Side-chain replacements in a nanobody against a DUF1902 protein

The target was a bacterial DUF1902 domain-containing protein, or possibly one domain of it: MKPLEFYVTAVWDAEAGVWVSESDIIGLHVEAASLDEFEAAAAELGPQLILENHITKRDLSQRSLSELIPWIKFHTPQRGGATAA

The starting nanobody, numbered sequentially along its chain, was: QVQLVESGGGLVQPGGSLRLSCAASGSSIRFNIMGWYRQAPGEQRESVASMFTNGLTNYADSVKGRFTISRDNAKNTVALQMNSLKPEDTAVYYCHAAKLRPNGLDEYWGQGTQVTVSS

All structures and outcomes here are computed predictions, untested by experiment.

The first step assessed I to V at position 33 together with P to G at position 102, and the binder was predicted to underperform the starting design. In CDR1, I33 had rested against target L51, while P102 in CDR3 had fitted against target A43, P47 and I72. The variant could not be placed reliably. Both replacements removed nonpolar surface, and glycine may have loosened the loop, but their effects could not be separated.

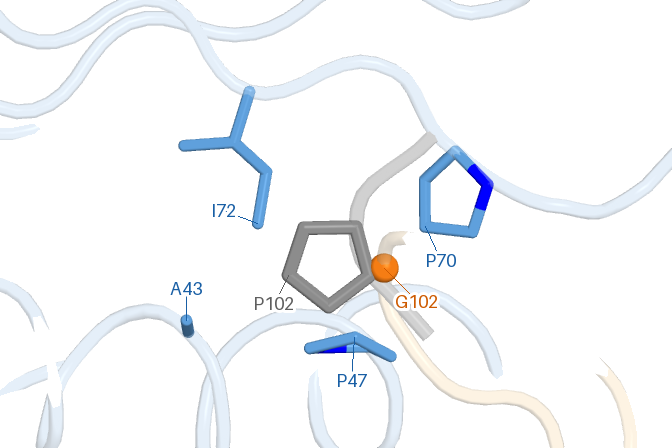
P to G at binder position 102 near target A43, P47, P70 and I72, with the old side chain gray, the new one orange and target residues blue. Each close-up shows one of several predicted models, with close polar atoms joined by dashes; a bond that most other predictions lack is treated as absent in the text.

With N to D at position 58, in CDR2, predicted affinity roughly matched the starting design, which was retained. The asparagine had only grazed target L60 and S61, and the aspartate made no consistent contact, so there was apparently little to lose.

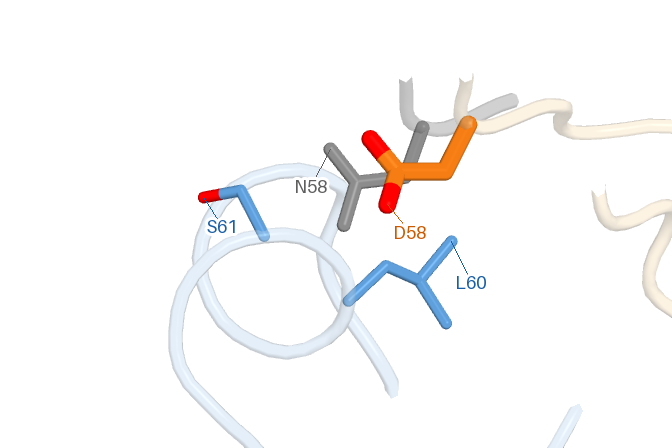
N to D at binder position 58, with target L60 and S61.

Replacing L with P at position 100 loosened the predicted hold on the target. This CDR3 leucine had nestled among target L51, L68 and I69; with proline, no dependable binding arrangement emerged. Proline probably lacked the reach for this hydrophobic patch and may have distorted the loop. The leucine stayed.

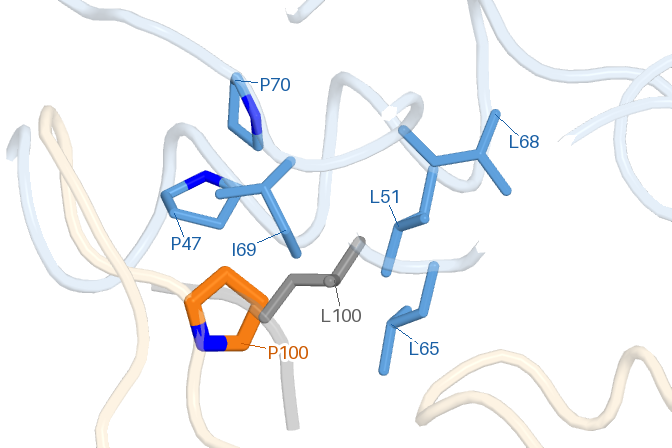
L to P at binder position 100, with target L51, L68 and I69.

The mutant with L to Y at position 56 was expected to bind more avidly and became the best design so far. In CDR2, the leucine had met only target L60, whereas tyrosine also lay against K57 and S61. Its broad ring and hydroxyl plausibly suited this partly polar helical surface.

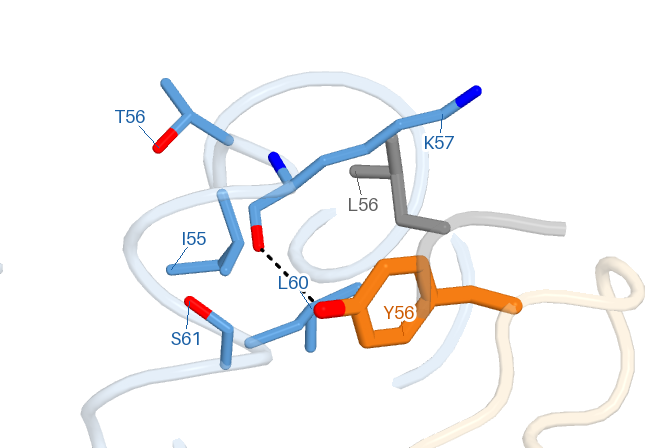
L to Y at binder position 56, with target K57, L60 and S61.

Next came I to P at position 33, which was predicted to perform far below the best design so far and was dropped. Isoleucine now only brushed target L65, too little contact to explain why the variant had no reliable placement. Proline, lacking a backbone NH, may have disturbed the base of CDR1.

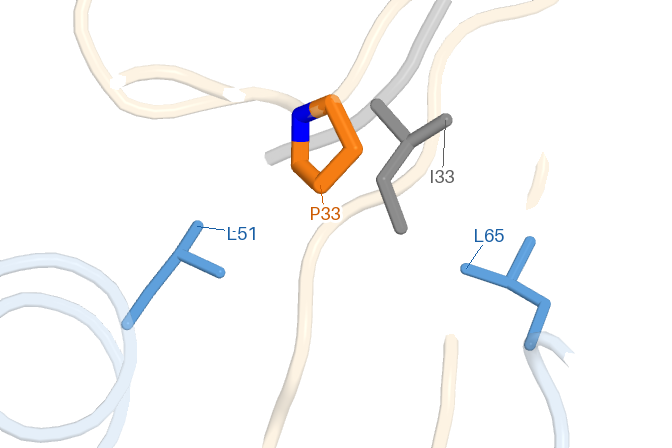
I to P at binder position 33, with target L51 and L65.

For R to K at position 101, in CDR3, computed affinity was about level, and arginine was kept. Both side chains skimmed target P47, I69 and P70, consistent with an exchange that preserved charge and flexibility.

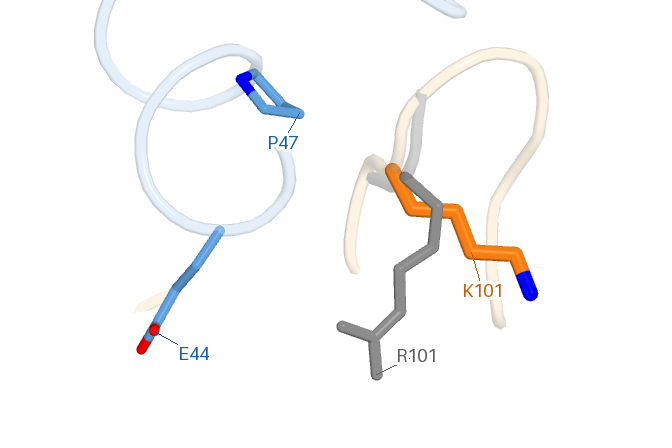
R to K at binder position 101, with target E44 and P47.

Changing G to T at position 104 tightened the modelled hold and was carried forward. Glycine had lightly touched target I69 and P70, threonine only I69, and binder A98 lost its contact with target L65. The contacts did not explain the gain; a branched residue may have steadied CDR3.

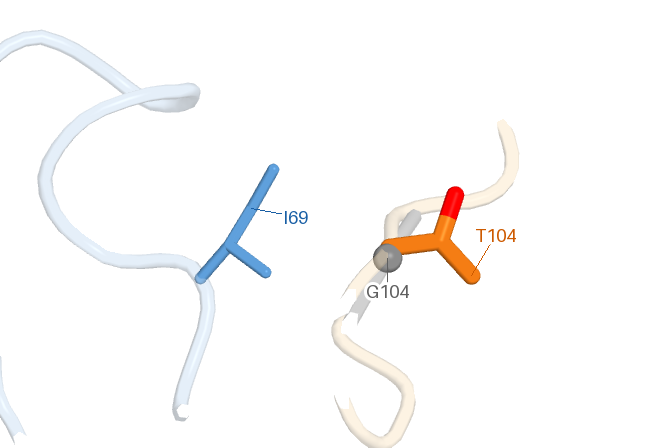
G to T at binder position 104, with target I69.

The mutant with N to Y at position 103 was predicted to bind more strongly and became the best design so far. Like asparagine, tyrosine made a backbone-to-backbone hydrogen bond with target P70, hydrogen-bonded to the I72 backbone and leaned on W71. It added packing against I72, although binder L100 lost contact with target P70 and binder P102 with target F74. The ring probably covered this nonpolar strand more fully.

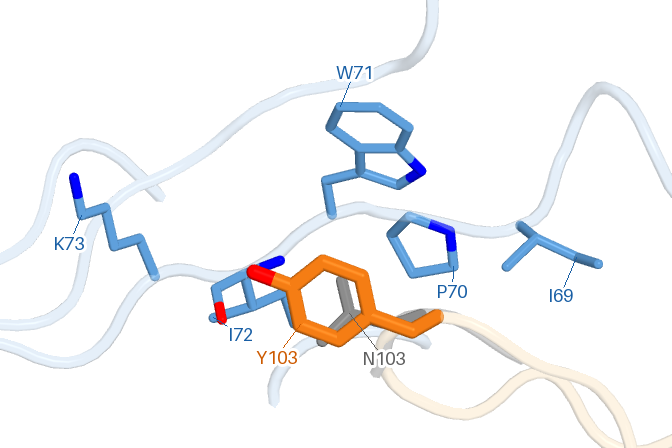
N to Y at binder position 103, with target P70, W71 and I72.

The following step paired L to G at position 100 with R to H at position 101, and the binder was predicted to fall far short of the best design so far. Leucine had sat against target L68 and I69, and arginine had glanced off E44, P47, I69 and P70. The discarded variant had no trustworthy pose. Losing leucine was a plausible cause, given the proline result, but histidine could have contributed.

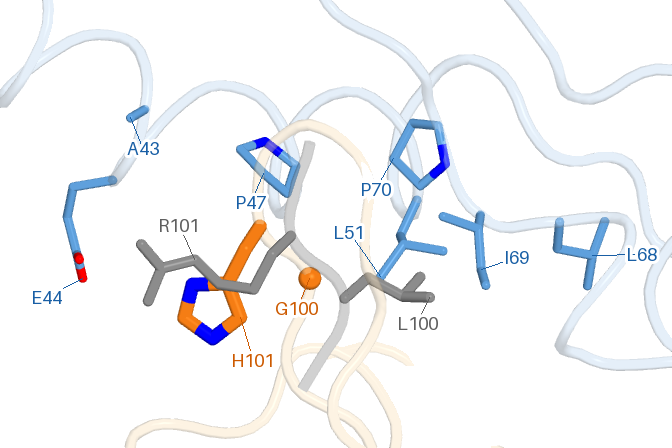
L to G at binder position 100 and R to H at 101, with target E44, P47, L68 and I69.

With Y to R at position 103, predicted affinity fell sharply, so tyrosine remained. Arginine kept the backbone bond to target P70 and the contact with W71, but lost both the packing and the hydrogen bond to I72. A flexible, charged side chain seemed poorly suited to this hydrophobic strand.

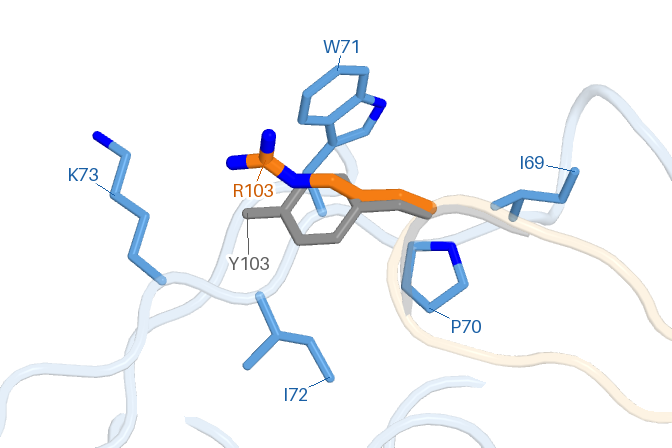
Y to R at binder position 103, with target P70, W71 and I72.

Combining R to V at position 101 with Y to W at position 103 left the predicted hold much looser, and neither was kept. Tryptophan reproduced tyrosine's contacts, while valine lost arginine's faint contact with target E44. Binder T53 parted from target Q48, and binder L100 traded target I69 for P70. A bulkier ring or a branched neighbour may have shifted the loop, but neither was tested alone.

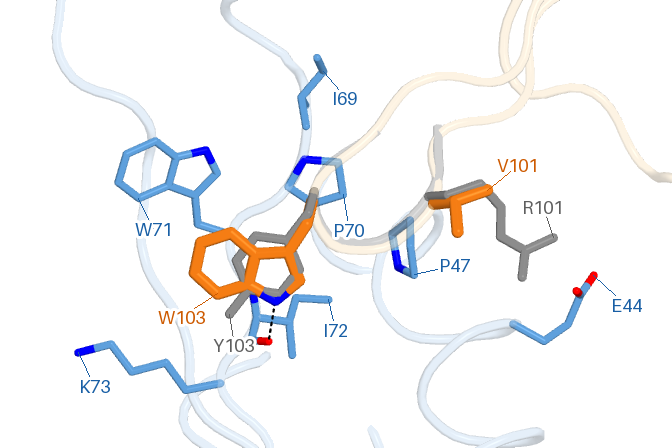
R to V at binder position 101 and Y to W at 103, with target E44, P47, W71 and I72.

The mutant with Y to Q at position 56 was expected to bind about as well as the best design so far, which kept its tyrosine. Glutamine still lay against target K57 and L60 and added a hydrogen bond to the K57 backbone. Binder N58 gained contact with target S61, and binder L100 took over from F52 against target L51. Reach and a polar tip appeared to matter more here than aromaticity.

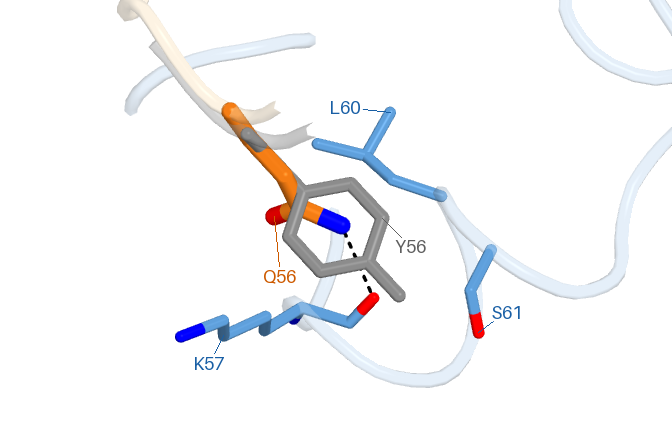
Y to Q at binder position 56, with target K57, L60 and S61.

When R to M at position 101 was assessed, predicted performance was essentially unchanged, and arginine again stayed. Methionine skirted target A43 instead of E44, retaining light contact with P47, I69 and P70, while binder F52 gained contact with target L65. Positive charge therefore seemed dispensable here.

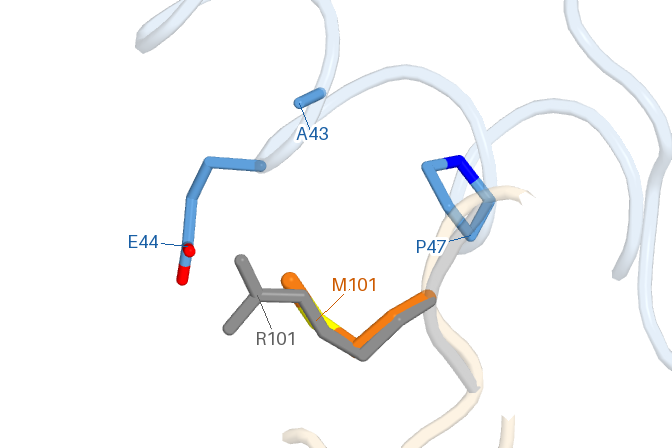
R to M at binder position 101, with target A43, E44 and P47.

For F to N at position 31, in CDR1, computed affinity was similar, and the replacement was not adopted. Phenylalanine had rested on target Q48, whereas asparagine only brushed E44 and Q48, suggesting that the ring contributed little.

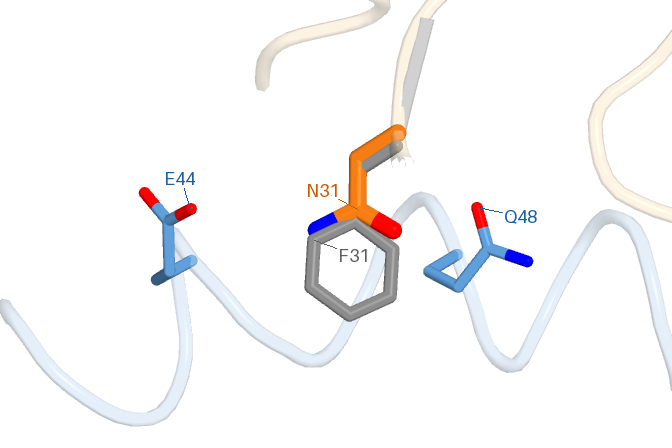
F to N at binder position 31, with target E44 and Q48.

Replacing L with F at position 105, in CDR3, weakened the modelled hold, so leucine was retained. Both residues met target L65 and I69. Binder A98 regained contact with target L65, but binder I33 lost it, and binder L100 lost target I69. The larger, rigid ring may have crowded its neighbours.

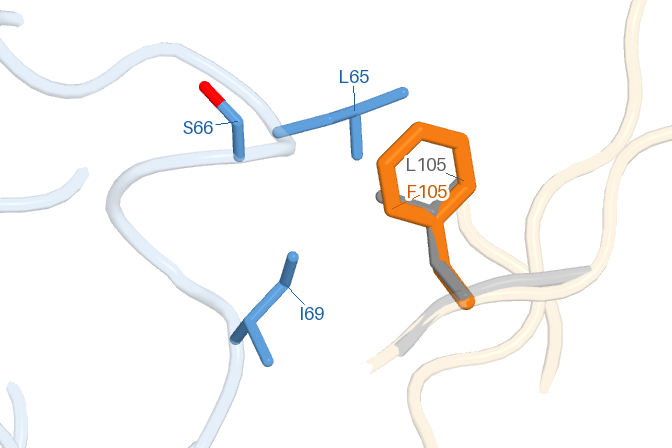
L to F at binder position 105, with target L65, S66 and I69.

The mutant with F to R at position 31 was predicted to bind much like the best design so far and was set aside. Arginine exchanged packing against target Q48 for a salt bridge with E44. Exposed ion pairs often gain little over contact with water, which may explain the even trade.

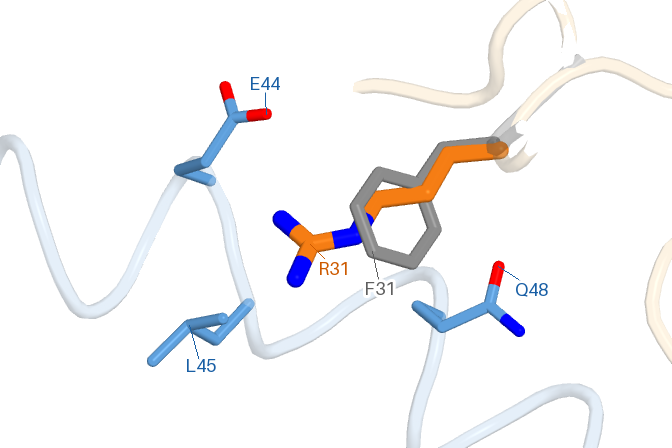
F to R at binder position 31, with target E44, L45 and Q48.

Another step joined F to Y at position 31 with N to R at position 58, and the binder was predicted to outperform the best design so far. Both replacements were kept. Tyrosine met target Q48 as phenylalanine had. Asparagine had by now formed a hydrogen bond to the target L60 backbone; arginine preserved it, added another to the R63 backbone and lay against S61. Binder F52 also gained contact with target L65. Arginine's length and multiple donors plausibly let it span exposed carbonyls.

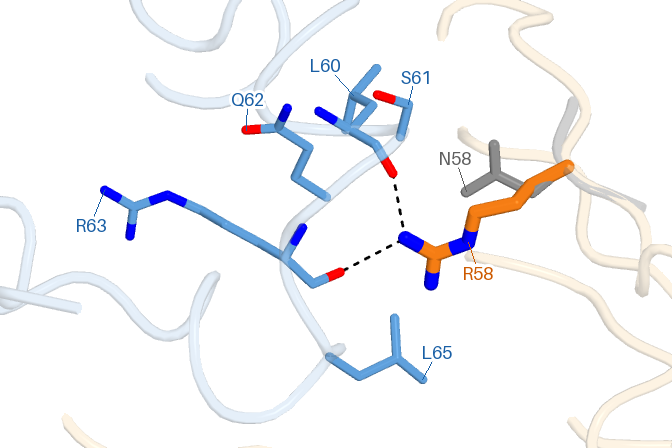
N to R at binder position 58, with target L60, S61 and R63.

With Y back to F at position 31, predicted affinity was about the same, and tyrosine stayed. Either ring rested on target Q48. This reversal pointed to binder R58 as the main source of the preceding gain.

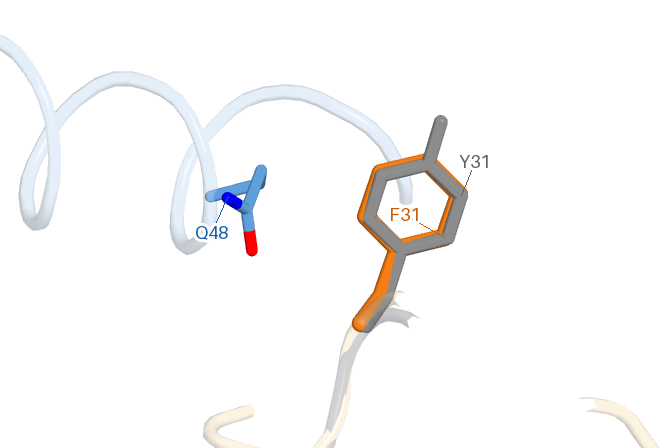
Y to F at binder position 31, with target Q48.

The best design overall carried Y31, Y56, R58, Y103 and T104 and was predicted to bind far better than the start, with a confidently modelled interface: QVQLVESGGGLVQPGGSLRLSCAASGSSIRYNIMGWYRQAPGEQRESVASMFTNGYTRYADSVKGRFTISRDNAKNTVALQMNSLKPEDTAVYYCHAAKLRPYTLDEYWGQGTQVTVSS

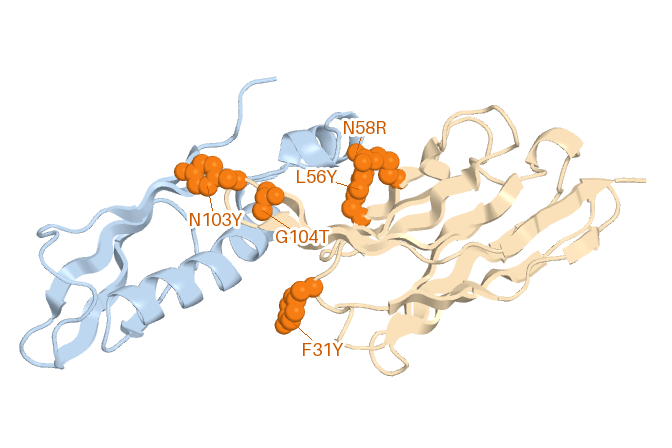
The final complex, with the target pale blue, the binder pale orange and side chains that differ from the start as orange spheres.

For this target, the predictions favored a closely fitted hydrophobic centre, with binder I33, F52, L100 and L105 covering target L51, L60, L65, L68 and I69, and binder P102 against target A43, P47 and I72. They favored tyrosine at binder position 103 along the target W71–I72 strand, followed by threonine at 104. In CDR2, they favored tyrosine or glutamine at 56 and arginine at 58, reaching the target surface and backbone from K57 to R63.

Binder position 31 tolerated varied chemistry, and 101 accepted long, flexible side chains, although R101 joined binder K99 in salt bridges to target E44 in the final model. The predictions argued against proline at binder position 33 or 100, arginine at 103 and phenylalanine at 105. Shrinking 33, 100 or 102, or enlarging 103 to tryptophan, was also disfavored, though those changes came only in pairs with other replacements, apart from the proline substitutions.